Engineer: What is the target, and where is the site?

Analyst: It is an Hpt domain-containing protein from Flavobacterium sp., possibly just one domain of it. The site lies on helices that mix hydrophobic and charged side chains. All structures and binding changes here come from computation, with nothing measured.

Engineer: The target sequence is MAINYNLAKVFALADGDTDFVLKIARIFVEDVPKDLKELEKAIKQKKYEEAFLFAHKIKPSLELFGMLITHDDIILIESWAQLKGKRKEIAATFDSIKIQIGKAIKEIKKDYSIQ

The starting binder, a nanobody numbered sequentially along its chain, is QVQLQESGGGLVQAGGSLRLSCAASERTDIIESMGWFRQGPGKEREFAAAISWSDGSTYYADSVKGRFTISRDNDKNTVYLQMNSLKPDDTAVYYCAASLYDDEFYLILEDFYPYWGQGTQVTVSS

The two are predicted to dock like this:
Amino acid sequence: MAINYNLAKVFALADGDTDFVLKIARIFVEDVPKDLKELEKAIKQKKYEEAFLFAHKIKPSLELFGMLITHDDIILIESWAQLKGKRKEIAATFDSIKIQIGKAIKEIKKDYSIQ
Amino acid sequence: QVQLQESGGGLVQAGGSLRLSCAASERTDIIESMGWFRQGPGKEREFAAAISWSDGSTYYADSVKGRFTISRDNDKNTVYLQMNSLKPDDTAVYYCAASLYDDEFYLILEDFYPYWGQGTQVTVSS
């Protein structure tokens, strides 16, 4: 049983189409880590517009995969970027996002046999 | 932020046609796809059509296939929805939406569209 993600919403939409679910999972595993690296880079460089963009891009994947705490944390990143905050203010939040996404990726790869 | 403005809605008799337009402005360089969603009276909003910016691929809900055609202009700032053979069940507010993704499986999911227009009413009389 997956602890760090939940695809119940996708299964309901798929109506028994396991290939659809697999393709959604593969997209998450491939795209979210790339966008997370860009977000980290933007935070470190205080490129606020880019940080908002990548946080905003990742956000719907977190909701779709039932990662609700991580979703709330990404909203804090969006707000931090809009307010042009200090890196120290958001560092722990970003680290939590990285850990939770990393755990979800590991479980998804195992559950769907993705390399 | 990306801003979207729909136009072209109105009243039409069943069997008729309408063409919706959606103009994108502000940060249009980040748009990877655009789509149309619709919400009929007392119904949840549902996917109608989408077009990928990278390769021009189009996607349609089964309920509109063969009757609706999504297209874009050459500068990628405007999308159109040509709606033919309209039925009373097509009555809805039609929303233009823009996404930062162009993956076919994400384009049918409204969650992946962070930018939305205000909607334009289409009414199909029997």

The first candidate is D103N+F105Y, in CDR3. Asp103 rests on the target's Ile27, and Phe105 on its Phe20, Lys23 and Ile27. Would this be considered affinity-maturing?

Analyst: Yes, predicted affinity rises greatly, making this the running best. Both positions keep their contacts, and Tyr105 adds a hydrogen bond to Lys23. That bond may help, as may removing a charge beside hydrophobic Ile27, but their effects can't be separated.

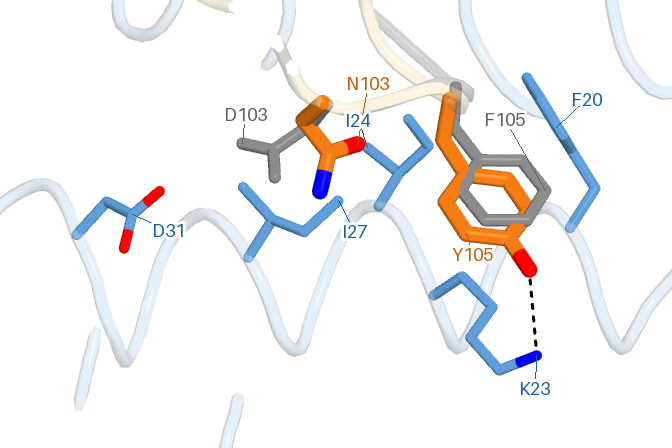
D103N+F105Y near the target's Phe20, Lys23 and Ile27, with old side chains gray, new ones orange and target residues blue. The close-ups each come from a single predicted structure, whose polar contacts are dashed; some don't hold up in repeat predictions, and the text doesn't count them.

Engineer: Tyr106 lies against the target's Ile24 and Ile27. How would you describe the impact of Y105F+Y106T, which also removes the hydroxyl bonded to Lys23?

Analyst: Strongly negative, most likely. Phe105 loses that bond and the Phe20 contact, while Thr106 reaches only Ile27. Elsewhere, the binder's Leu100 leaves Leu53 and its Phe112 leaves Pro60, suggesting that the loop sits less snugly.

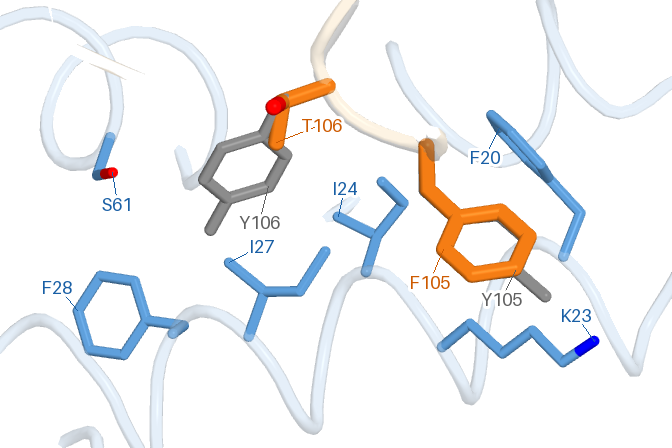
Y105F+Y106T beside the target's Phe20, Lys23, Ile24 and Ile27.

Engineer: Back on the running best, Tyr106 touches Ile24 and Ile27, and Asp111 forms a salt bridge with the target's Lys9. Tighter or looser after Y106L+D111A?

Analyst: Tighter, by prediction, so both substitutions carry forward. Leu106 touches only Ile27, and Ala111 gives up the bridge and just grazes Pro60. Leucine suits a hydrophobic surface, but the contacts don't explain the gain.

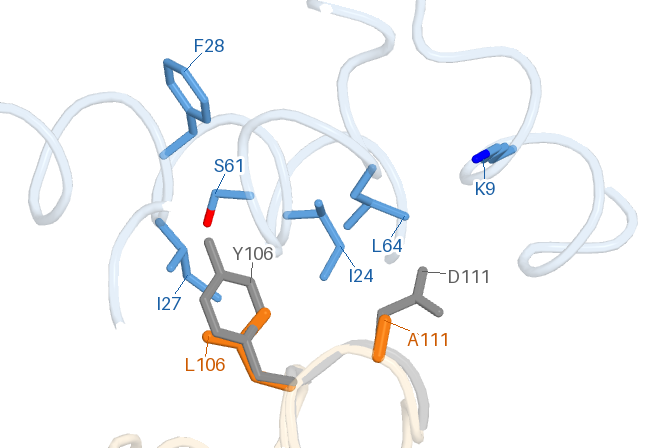
Y106L+D111A with the target's Lys9, Ile24 and Ile27.

Engineer: Phe112 covers the target's Pro60, Ser61 and Leu64, while Tyr115 now only brushes its His56. Is F112L+Y115T likely to make the binder stickier?

Analyst: No, likely far less sticky. Both new residues keep those contacts, and the binder's Leu109 gains one with Ile24. However, its Arg27 loses a salt bridge to Glu49 and its Leu100 leaves Leu53. Removing two aromatic rings may shift how the binder sits.

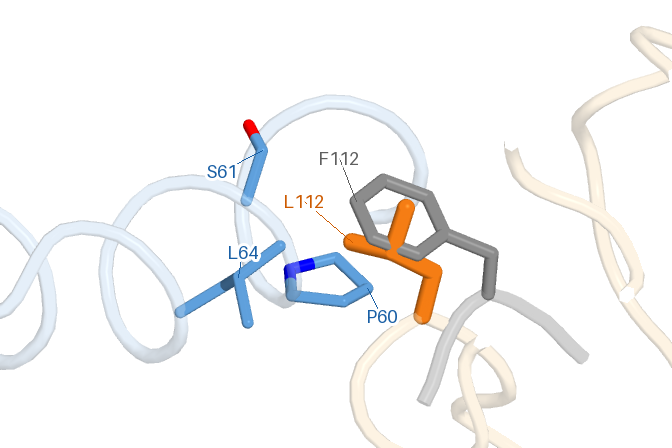
F112L against the target's Pro60, Ser61 and Leu64.

Engineer: Would Y115D alone, replacing that light touch on His56, mature affinity?

Analyst: No, it sharply erodes predicted affinity. Asp115 forms a hydrogen bond to His56, but the bridge from the binder's Arg27 to Glu49 disappears again. A new hydrogen bond doesn't guarantee a better interface.

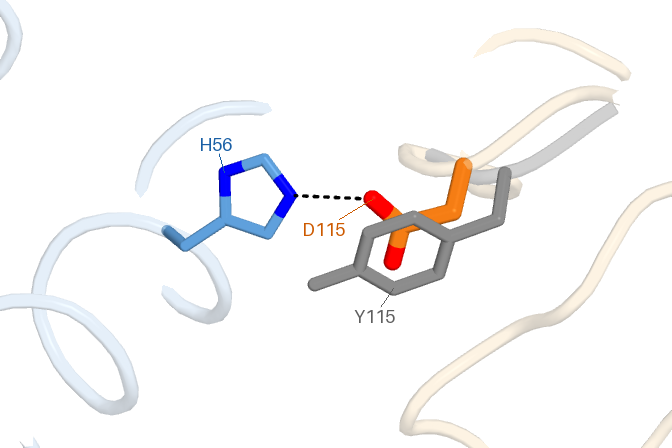
Y115D next to the target's His56.

Engineer: And the impact of Y115N, a neutral replacement for the same tyrosine beside His56?

Analyst: Negative, most likely, though less so than aspartate. Asn115 makes no lasting contact with the target. Tyrosine's faint contact explains neither loss, so its ring may instead support the binder's own loop.

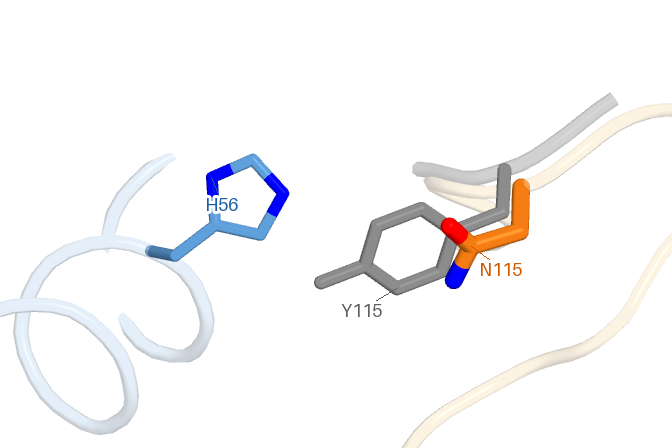
Y115N near the target's His56.

Engineer: Arg27, in CDR1, pairs with the target's Glu49, and Pro114 leans on its His56. Tighter or looser after R27H+P114D?

Analyst: Far looser, as predicted, with no reliable placement of the binder and so no contacts to read. Histidine is shorter than arginine and mostly uncharged, and losing proline frees the backbone. Either could matter.

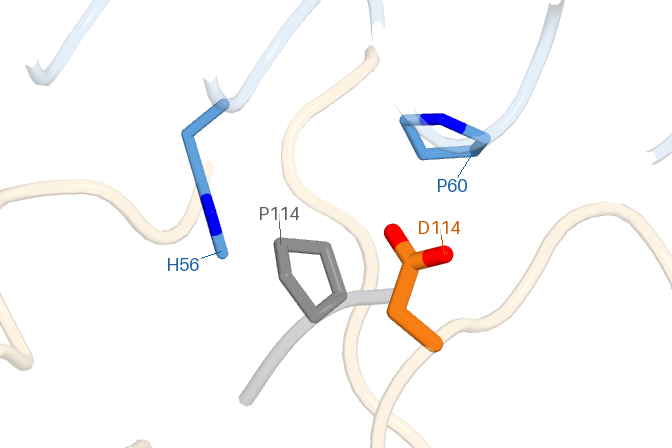
P114D with the target's His56 and Pro60.

Engineer: Leu100 sits against the target's Leu53 and Lys57, and Arg27 still bridges to Glu49. Is R27K+L100I likely to be stickier?

Analyst: No, likely much less sticky. Ile100 keeps both contacts, but the binder's Lys27 finds no stable partner despite its positive charge. Arginine's reach may count, although isoleucine's branching near the backbone could also hurt.

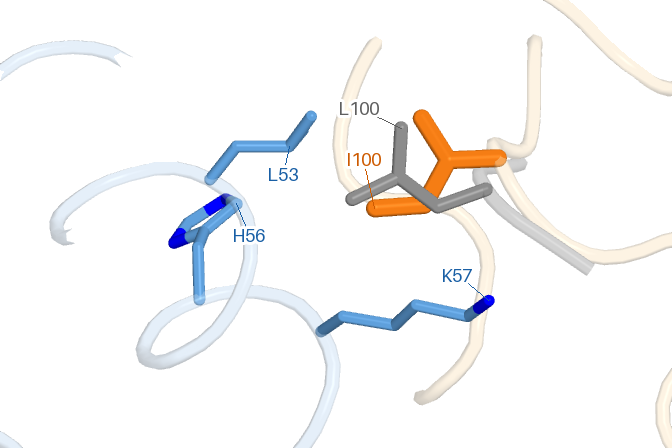
L100I beside the target's Leu53, His56 and Lys57.

Engineer: Would F112P, replacing the ring over Pro60, Ser61 and Leu64, count as affinity-maturing?

Analyst: No, predicted affinity falls steeply, and the model can't settle on a binding position. Proline offers much less surface and restricts the backbone, which may distort CDR3.

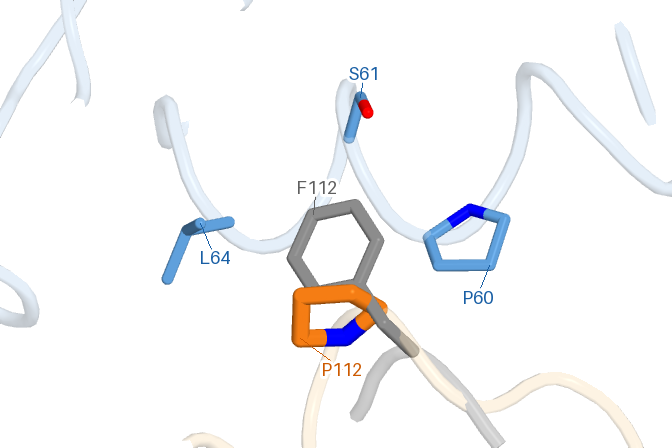
F112P by the target's Pro60, Ser61 and Leu64.

Engineer: Tyr101 lies against the target's Lys57 and hydrogen-bonds to its backbone. How would you describe the impact of Y101H?

Analyst: Positive, most likely, and it becomes the running best. His101 preserves both interactions, while neighboring Leu100 gains a contact with the target's His56. The smaller ring may let the loop settle closer.

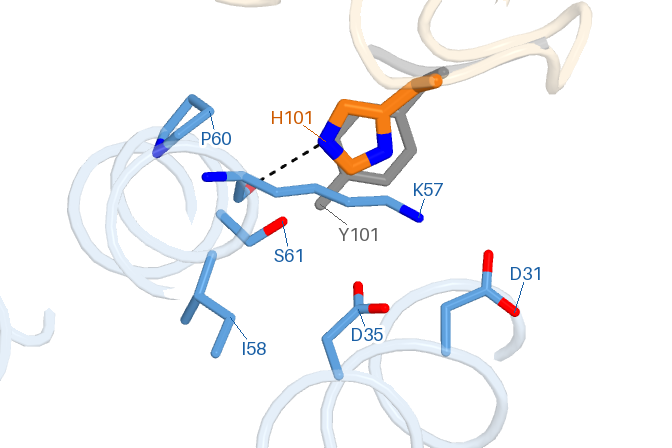
Y101H among the target's Asp31, Asp35, Lys57 and Ser61.

Engineer: Leu100 now touches Leu53, His56 and Lys57, and His101 holds on to Lys57. Tighter or looser after L100G+H101R?

Analyst: Much looser in the prediction, and the binder docks differently. Gly100 has no persistent contact, and Arg101 lands on the target's Leu13. Stripping away the leucine side chain and putting a positive charge near Lys57 could each unseat the loop.

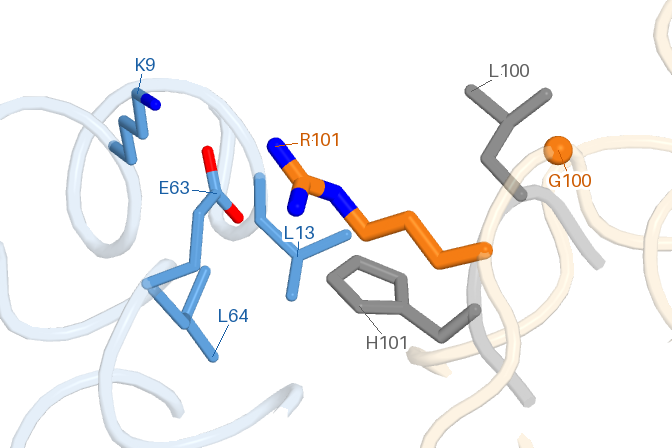
L100G+H101R, with the old binder overlaid on the new pose, near the target's Lys9, Leu13, Glu63 and Leu64.

Engineer: Ile108 contacts the target's Phe20, while Leu109 only skims its Leu13 and Leu64. Is I108V+L109F likely to be stickier?

Analyst: No, likely about the same, so the running best stands. Phe109 spreads across Val10, Leu13, Phe20 and Leu64, but Val108 trades Phe20 for Leu13, and Leu100 loses Leu53. The gains and losses may cancel.

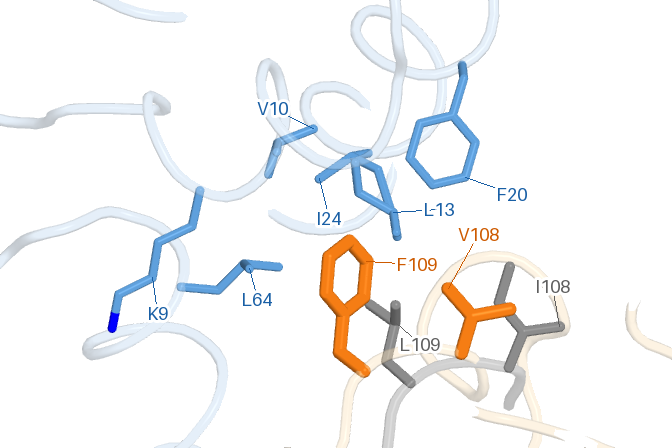
I108V+L109F with the target's Val10, Leu13, Phe20 and Leu64.

Engineer: Would L100Q+N103L mature affinity? Leu100 lies along Leu53, His56 and Lys57, and Asn103 touches Ile27.

Analyst: No, predicted affinity drops heavily, and no dependable pose emerges. Polar glutamine may be a poor match for the hydrophobic surface around Leu53, but a cost from Leu103 can't be excluded.

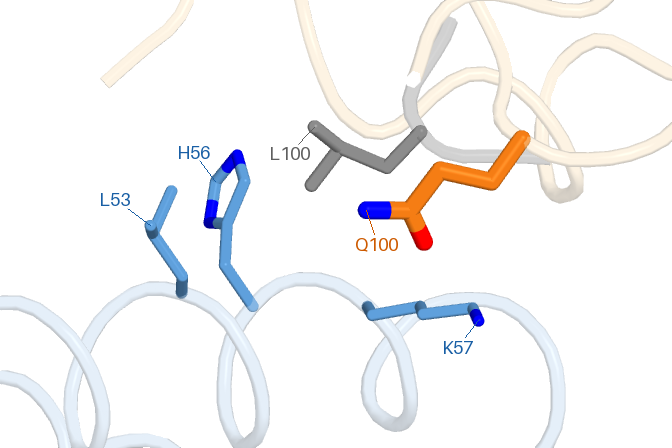
L100Q near the target's Leu53, His56 and Lys57.

Engineer: What is the impact of F112L by itself, where phenylalanine spans Pro60, Ser61 and Leu64?

Analyst: Negative, most likely. Leu112 retains only Pro60 here. It kept all three contacts when paired with Y115T, yet that candidate also fell behind, so the broad, flat ring probably fills this surface better.

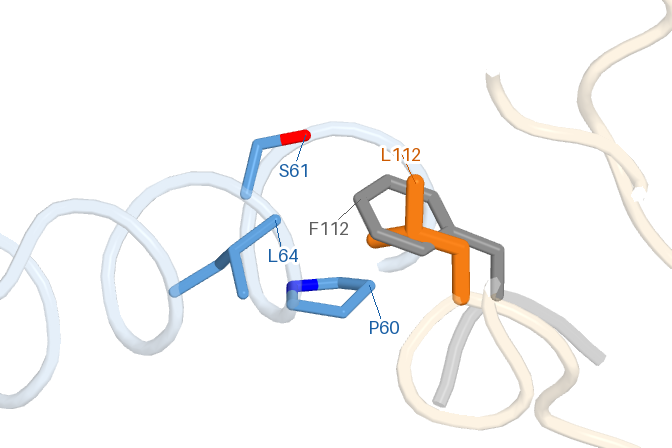
F112L alongside the target's Pro60, Ser61 and Leu64.

Engineer: Tighter or looser after L100D+F112L? That changes both the leucine on Leu53, His56 and Lys57 and the ring on Pro60, Ser61 and Leu64.

Analyst: Far looser is the prediction, and the binder's placement is uncertain. The drop exceeds that for F112L alone, which suggests an added cost from putting a charge beside Leu53, even with Lys57 nearby.

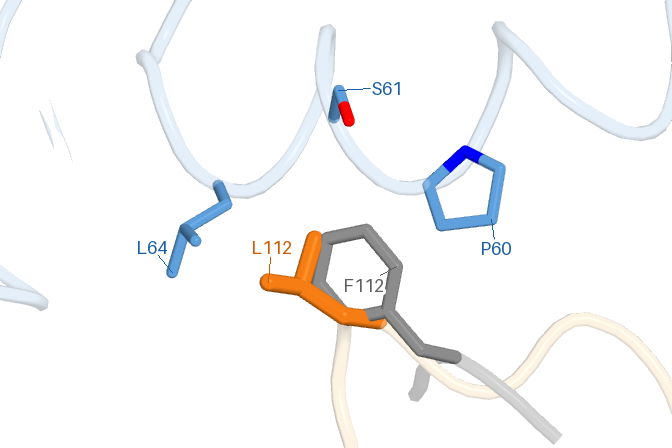
F112L, from L100D+F112L, with the target's Pro60, Ser61 and Leu64.

Engineer: Which design comes out best overall?

Analyst: The one carrying Y101H+D103N+F105Y+Y106L+D111A. It is predicted to bind far better than the start, with a confidently modelled interface. Its sequence is QVQLQESGGGLVQAGGSLRLSCAASERTDIIESMGWFRQGPGKEREFAAAISWSDGSTYYADSVKGRFTISRDNDKNTVYLQMNSLKPDDTAVYYCAASLHDNEYLLILEAFYPYWGQGTQVTVSS

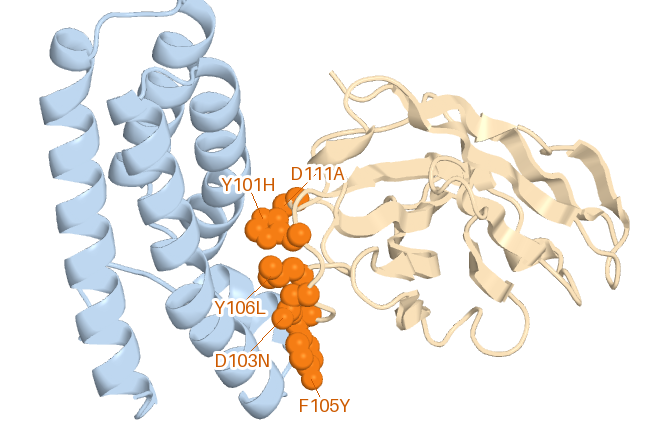
The whole final complex, with the target pale blue, the binder pale orange and side chains that differ from the start as orange spheres.

Engineer: So what does this target want from a binder?

Analyst: The predictions favor an interface carried mainly by CDR3. On the target's Phe20, Lys23 and Ile27, they favor Tyr105 for packing and a hydrogen bond, supported by neutral Asn103 and hydrophobic Leu106 and Ile108. Around its Leu53, His56 and Lys57, they favor hydrophobic Leu100, a compact His101 bonded to the backbone, and Pro114, with Ile30 contributing from CDR1. Over its Pro60, Ser61 and Leu64, they favor the aromatic ring of Phe112.

They argue against leucine or proline at 112 and small polar residues at 115. Glycine, polar or charged residues at 100 also look unfavorable, as does replacing Arg27, although those substitutions appear only in pairs and Arg27's bridge isn't among the final contacts. The salt bridge to Lys9 appears dispensable, and extra contacts offer little when established ones slip.